Interviewer: What surface of the target does the binder cover?

Designer: A mostly helical patch of the bacterial ribonuclease VapC, with adjoining loops and a little strand. It mixes hydrophobic side chains with polar and charged ones.

Interviewer: The target sequence is: MIGLDTNVLVRFLVEDDPDQGRAARALFDRLTEADPGFLSREVMIETVWVLERAYRFDRAQISGALSGLLDAAELVIEAGEDIALALERYRKGGPGMADHMIRIAADRAGCDTVYTFDRKAAAQGDMTLLT

The starting nanobody, numbered sequentially rather than by an antibody scheme, is: QVQLVETGGGLVQAGGSLRLSCAASGRFFSLWPMAWFRQAPGTEREFVALIDNIGNADYADSVKGRFVISRDNDKNMAYLQMNSLKSEDTAIYYCGAKGGLIPGGLRRPEDYDYWGQGTQVTVSS

Structure prediction before any mutation:
């Protein structure tokens, strides 16, 4: 099993660099269910941010692509159930992917609320604005 | 290395129906938008329909209500159901696939990275 960094995943998803894109696709083609690639929760969150901010993709495009990765037998995604839930919430709106993941992690820990200075996360992400 | 193969073309009378299939090769193909374009003699390649990776479809005005695009990700297939065919629908139909999430529209031939060889649809009176 091999770990995949954010930039490798981005080159696989976005064909804007012919040499690195070819290398990334060749690597993914070698993955199998018996010898999978690993994507950490951090890589998944960072990938959403890169695709949104650097490439200006919309949420439907991003959530669809990353949800497709969750279905791949050749990939092991850390906290895959939480990632799937966060992507669904992210697609529907509200704050960024990281904030959705923070809220989900807080729910699993039994937190009463999550405090934030971020007005959008408070208004749309079910968190409490700290003033 | 994505390859696309269209099937299901042929001769059909006006008012008839035909179903085109596009078989895609490669892993992870279910992640990419797929589209049908067509080209009649003396014209440019024209957008017909697209379906994104989460199943949302979009259609050219000229085919809306008559054509239905769909996909089967388990079989790596896309389909175009063509109903109420007209002589104006006569063309070579091409399956296109986008090989990444590169920014831009999805209605132009330049937006797609992989193409099949095409399948002829001929609608007779």
């Amino acid at each position: 099993m091999i770990g995949l960094d954010t930039n490798v995943l981005v080159r696989f998803l976005v064909e804007d660099d012919p040499d690195q894109g070819r290398a990334a696709r060749a690597l993914f083609d070698r993955l199998t269910e018996a010898d999978p690639g690993f994507l950490s929760r951090e890589v998944m969150i960072e990938t959403v941010w890169v695709l949104e901010r650097a490439y200006r993709f919309d949420r439907a495009q991003i959530s669809g692509a990353l949800s497709g990765l969750l279905d791949a037998a050749e990939l092991v995604i850390e906290a895959g159930e939480d990632i799937a839930l966060a992507l669904e919430r992210y697609r529907k709106g509200g704050p960024g992917m990281a904030d959705h993941m923070i809220r989900i992690a807080a729910d699993r820990a039994g937190c009463d609320t999550v405090y934030t200075f971020d007005r959008k996360a408070a208004a749309q992400g079910d968190m409490t604005l700290l003033t | 290395q994505v390859q696309l193969v269209e099937t299901g073309g042929g001769l059909v009378q006006a008012g008839g129906s035909l179903r085109l299939s596009c078989a895609a090769s490669g892993r992870f193909f279910s992640l990419w938008p797929m589209a049908w374009f067509r080209q009649a003699p003396g014209t440019e390649r024209e957008f017909v329909a697209l379906i994104d990776n989460i199943g949302n479809a979009d259609y050219a005005d000229s085919v809306k209500g008559r054509f239905v695009i769909s996909r089967d990700n388990d079989k790596n297939m896309a389909y175009l159901q063509m109903n109420s065919l007209k002589s104006e629908d006569t063309a070579i139909y091409y399956c296109g696939a986008k090989g990444g999430l590169i920014p831009g529209g999805l209605r132009r031939p330049e937006d797609y990275d992989y193409w099949g060889q095409g399948t002829q649809v001929t609608v007779s009176s």

What kind of evidence do we have?

Designer: Every structure and outcome is computed, with the predicted interface as the basis for judgement, and nothing is measured. Each mutant is compared with the working design, the best so far. Initially that is the starting nanobody, which has no reliable predicted placement on the target.

Interviewer: What's the verdict on N53D in CDR2 with Y114W in CDR3?

Designer: Unfavourable, with weaker predicted binding. The pair adds a negative charge and enlarges an aromatic ring, but neither version docks convincingly, so contacts can't explain the loss. We keep the starting design.

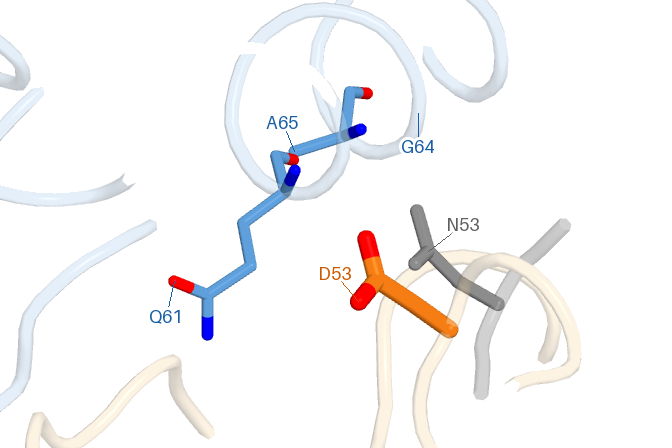
N53D near the target's Gln61, Gly64 and Ala65, with the old side chain gray, the new one orange and target residues blue, as in every close-up. Only one of the repeated predictions is pictured each time, with dashes for its possible hydrogen bonds; only those that persist from model to model count as bonds in the text.

Interviewer: Would W32Y in CDR1 with I54V in CDR2 tighten or loosen the grip?

Designer: Neither, the prediction suggests. Both side chains shrink while keeping their general character, and the placement stays uncertain. The pair is set aside.

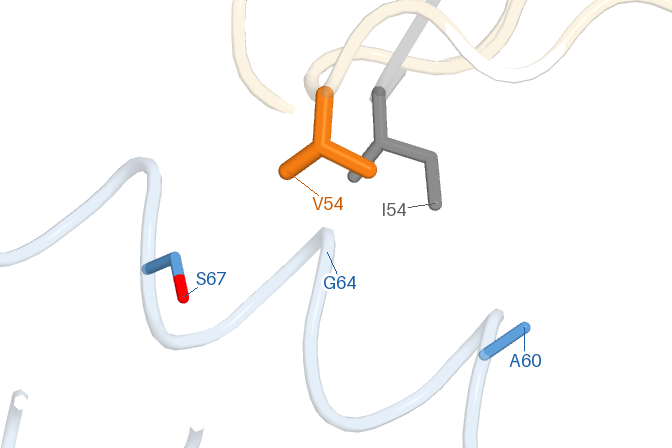
I54V with the target's Ala60, Gly64 and Ser67.

Interviewer: Does G99A in CDR3 hurt binding?

Designer: No, predicted binding is essentially unchanged. The added methyl group brings no dependable pose, and glycine stays.

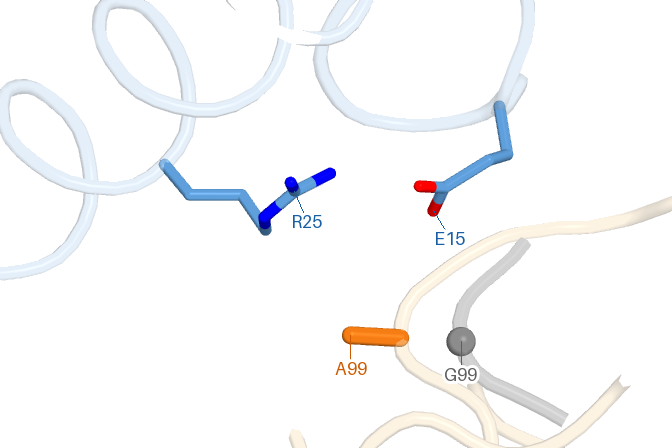
G99A with the target's Glu15 and Arg25.

Interviewer: What's the verdict on Y114N?

Designer: Neutral, with computed binding about the same. A small amide replaces the ring, but with the binder still unsettled, that says little about what the position needs. We don't keep it.

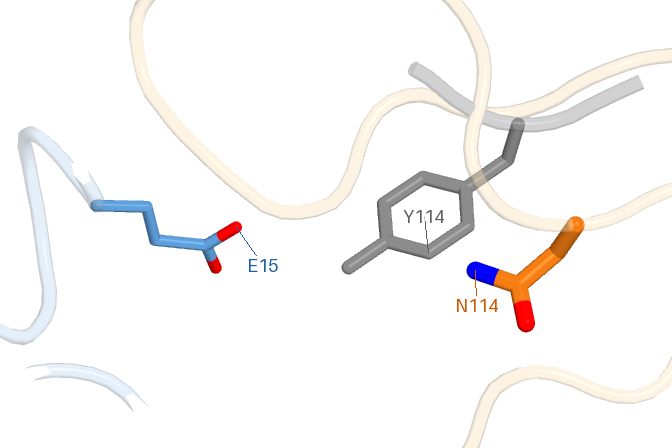
Y114N with the target's Glu15.

Interviewer: Would G100D in CDR3 tighten or loosen the grip?

Designer: Probably neither, in the model. The loop gains a carboxylate, yet there are still no trustworthy contacts to read. The starting design remains.

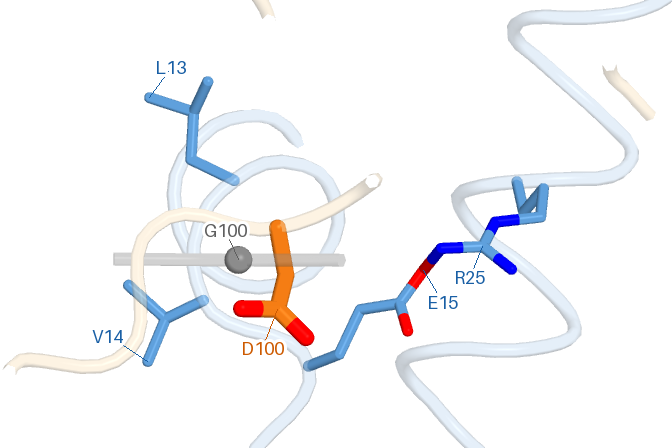
G100D with the target's Leu13, Val14, Glu15 and Arg25.

Interviewer: Does R27K in CDR1 hurt binding?

Designer: No, it's predicted to help, and the nanobody now takes a well-defined position. Its Lys27 hydrogen-bonds to the backbone of the target's Asp29 and Leu31 and rests against Glu74. The charge is unchanged, so perhaps lysine's compact tip fits among those backbone carbonyls better than arginine's broad one, though there is no reliable arginine pose to compare. This becomes the working design.

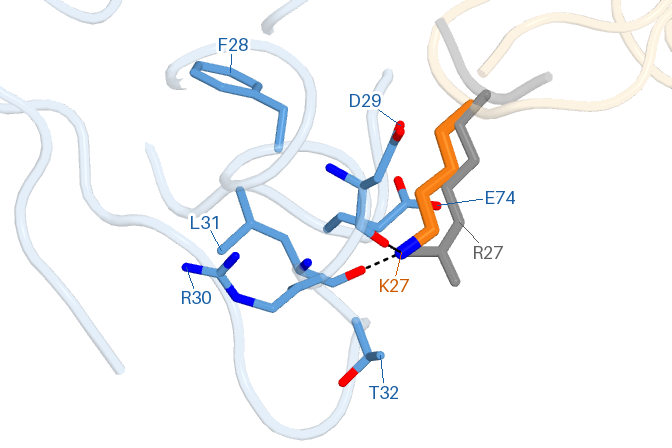
R27K with the target's Phe28, Asp29, Arg30, Leu31, Thr32 and Glu74.

Interviewer: What's the verdict on W32E with I102H in CDR3?

Designer: Unfavourable: predicted binding weakens. In the working design, the binder's Trp32 lies against the target's Phe12, while its Ile102 only grazes the target's Phe57. The mutant no longer docks reliably. Putting a charge in place of an aromatic contact is a plausible cause, but the histidine could contribute too. Both changes are dropped.

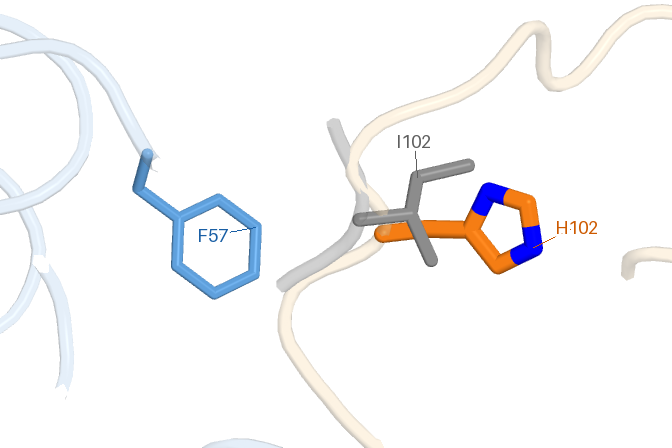
I102H with the target's Phe57.

Interviewer: Would W32D with N53Y tighten or loosen the grip?

Designer: Loosen it greatly, by prediction, and the defined pose disappears. Again an acid replaces the tryptophan that covers the target's Phe12. Meanwhile the binder's Asn53, which just brushes the target's Gln61, Gly64 and Ala65, becomes a bulky ring that may crowd that helix. Neither change is isolated, and neither stays.

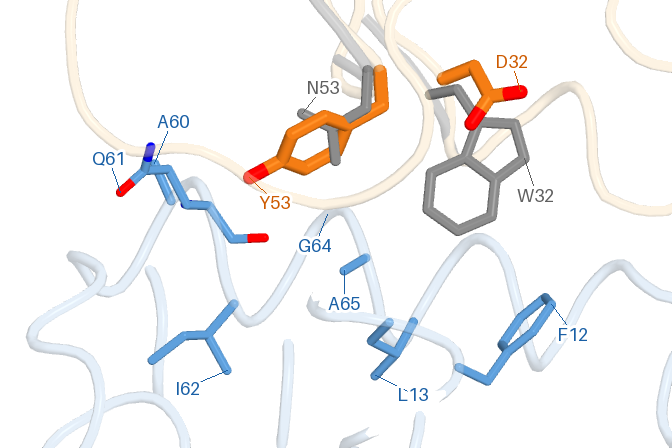
W32D and N53Y with the target's Phe12, Leu13, Ala60, Gln61, Ile62, Gly64 and Ala65.

Interviewer: Does L101D in CDR3 hurt binding?

Designer: Yes, predicted binding suffers badly. The binder's Leu101 nestles against the target's Phe57 and Ala65, and its backbone hydrogen-bonds to that of the target's Leu13. With aspartate, no credible pose remains. Burying a carboxylate in such a greasy spot would strip away its water with little in return, which probably explains the loss. Leucine stays.

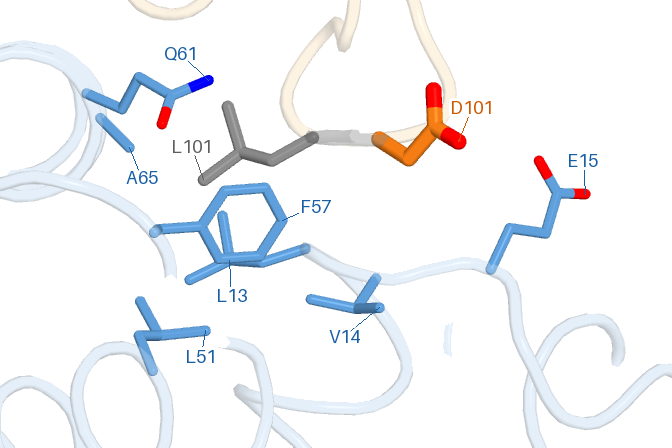
L101D with the target's Leu13, Val14, Glu15, Leu51, Phe57, Gln61 and Ala65.

Interviewer: What's the verdict on G99H with P103R, both in CDR3?

Designer: Favourable: modelled binding improves. The binder's Gly99 hardly reaches the target's Phe12, Glu15 and Arg25, whereas histidine packs against them, apparently filling vacant space. The binder's Arg103 keeps proline's contact with the target's Phe57 and adds a hydrogen bond to the backbone of Tyr55. The binder's Leu101 also gains contact with the target's Leu51. Either change could be responsible, and both enter the working design.

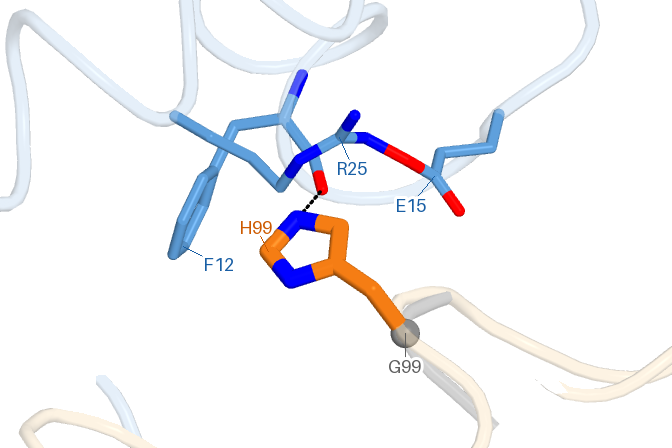
G99H with the target's Phe12, Glu15 and Arg25.

Interviewer: Would F28L in CDR1 with N53I tighten or loosen the grip?

Designer: Loosen it, the model says. The binder's Phe28 spans the target's Phe12, Phe28, Ala72, Glu74 and Leu75, and the smaller leucine loses Glu74 and Leu75. The binder's Ile53 sits more snugly on the target's Gly64 and Ala65 than asparagine does, yet the pair fares worse. I suspect the less completely filled hydrophobic patch at position 28. We keep neither.

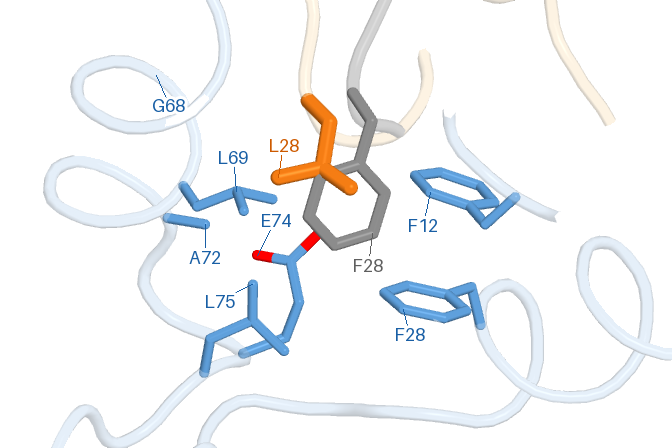
F28L with the target's Phe12, Phe28, Gly68, Leu69, Ala72, Glu74 and Leu75.

Interviewer: Does F29I with S30R, both in CDR1, hurt binding?

Designer: No, the pair is expected to help. Binder position 29 makes no consistent target contact with either side chain. At 30, serine makes none, and arginine only skims the target's Gly68 and Asp71, where a positive charge might suit the acid. Elsewhere, the binder's Leu101 trades the target's Leu51 for Leu13, its Arg103 picks up Val14, and its Lys27 stops packing against Asp29. These shifts don't clearly explain the gain, but both changes are carried forward.

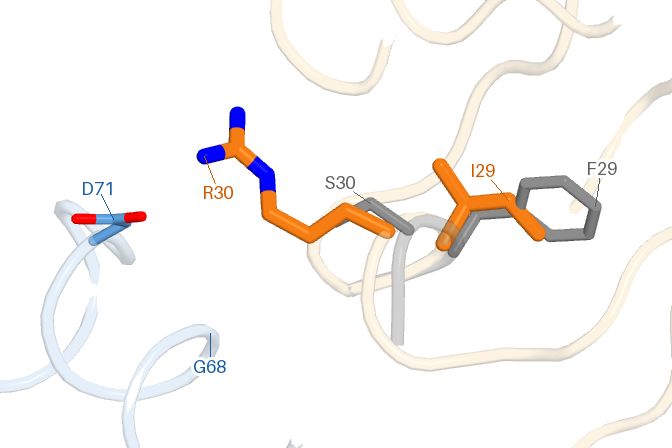
F29I and S30R with the target's Gly68 and Asp71.

Interviewer: What's the verdict on L101Q?

Designer: Unfavourable, with a weaker computed grip. Leucine packs against the target's Leu13, Phe57 and Ala65 and makes the backbone bond to Leu13. Glutamine keeps only a faint touch on Leu13, and the binder's His99 loses a hydrogen bond to the target's Phe12 backbone. New contacts, including a salt bridge from the binder's Asp113 to the target's Arg25, don't compensate. Together with the aspartate mutant, this suggests that the site needs a nonpolar side chain, so leucine remains.

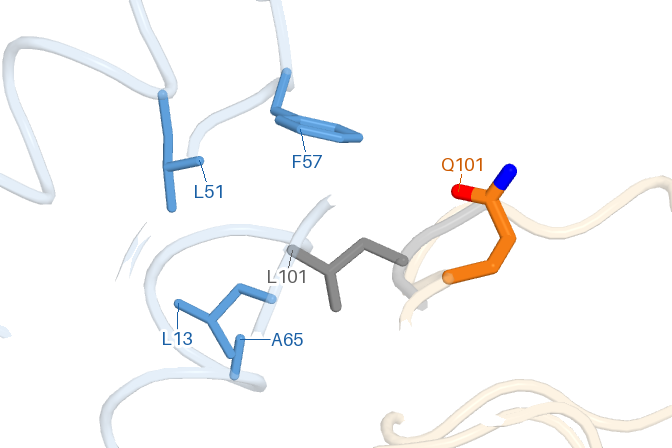
L101Q with the target's Leu13, Leu51, Phe57 and Ala65.

Interviewer: Would L31F in CDR1 with H99Q tighten or loosen the grip?

Designer: Loosen it sharply, according to the prediction. At binder position 31, leucine lies on the target's Ala65 and Gly68, while phenylalanine shifts to Gly68 and Leu69. At 99, glutamine keeps the bond to the target's Phe12 backbone and bonds to Arg25, but gives up histidine's packing and hydrogen bond with Glu15. The binder's Trp32 and Leu101 both stop packing against the target's Leu13, although its Lys98 gains a salt bridge to Glu15. The hydrophobic centre may be disturbed, by either change or both. Neither is kept.

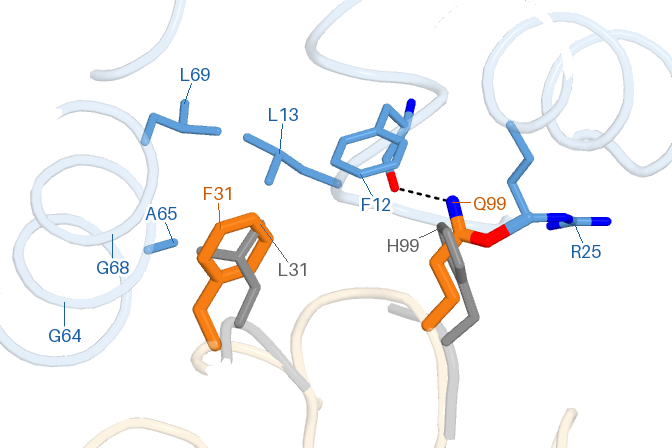
L31F and H99Q with the target's Phe12, Leu13, Arg25, Gly64, Ala65, Gly68 and Leu69.

Interviewer: Does I102Y hurt binding?

Designer: No, predicted binding improves. Isoleucine only brushes the target's Phe57 and Gln61. Tyrosine hydrogen-bonds to Gln61 through its own backbone, while the binder's Arg103 loses its packing against the target's Tyr55. Since the new bond doesn't use the ring, the benefit may come from how the loop sits. The change joins the working design.

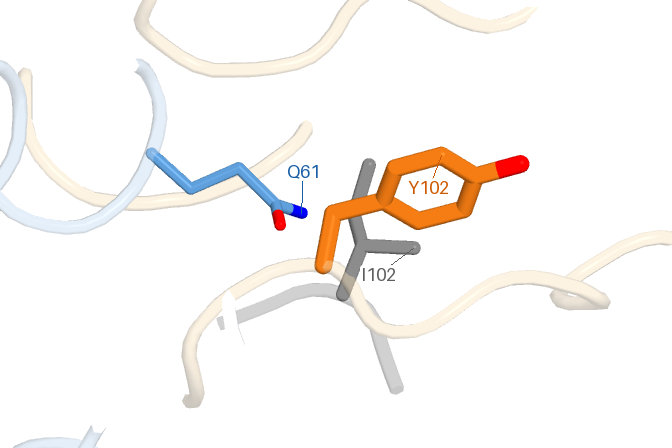
I102Y with the target's Gln61.

Interviewer: Which design comes out best overall?

Designer: That last mutant, carrying R27K, F29I, S30R, G99H, I102Y and P103R. It has a confidently modelled interface and far better predicted binding than the start.

Its sequence is: QVQLVETGGGLVQAGGSLRLSCAASGKFIRLWPMAWFRQAPGTEREFVALIDNIGNADYADSVKGRFVISRDNDKNMAYLQMNSLKSEDTAIYYCGAKHGLYRGGLRRPEDYDYWGQGTQVTVSS

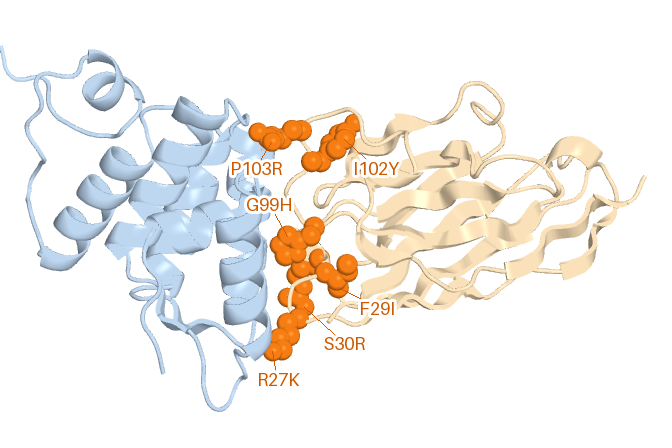
The final complex, with the target pale blue, the binder pale orange and side chains that differ from the start as orange spheres.

Interviewer: So what does this target want from a binder?

Designer: The predictions favour a hydrophobic centre with hydrogen bonds around it. The clearest case is leucine at binder position 101, against the target's Leu13, Phe57 and Ala65. They also favour aromatics at 28 and 32 over the target's Phe12, and leucine at 31 on its Ala65 and Gly68, though those positions were only changed in pairs. The binder's Ile54 covers the target's Ala60, Gln61 and Gly64.

Around that centre, single changes support lysine at 27, reaching the target's backbone at Asp29 and Leu31, and tyrosine at 102, beside its Gln61. Histidine at 99 combines packing with hydrogen bonds to the target's Phe12 backbone, Glu15 and Arg25. The binder's Arg103 rests on the target's Phe57, and its Tyr114 bonds to Arg25.

The predictions argue against polar or charged side chains at 101 and, less conclusively, against acids at 32, a smaller residue at 28, or extra bulk at 31 combined with losing His99. In these models, a new salt bridge doesn't make up for lost packing at the centre.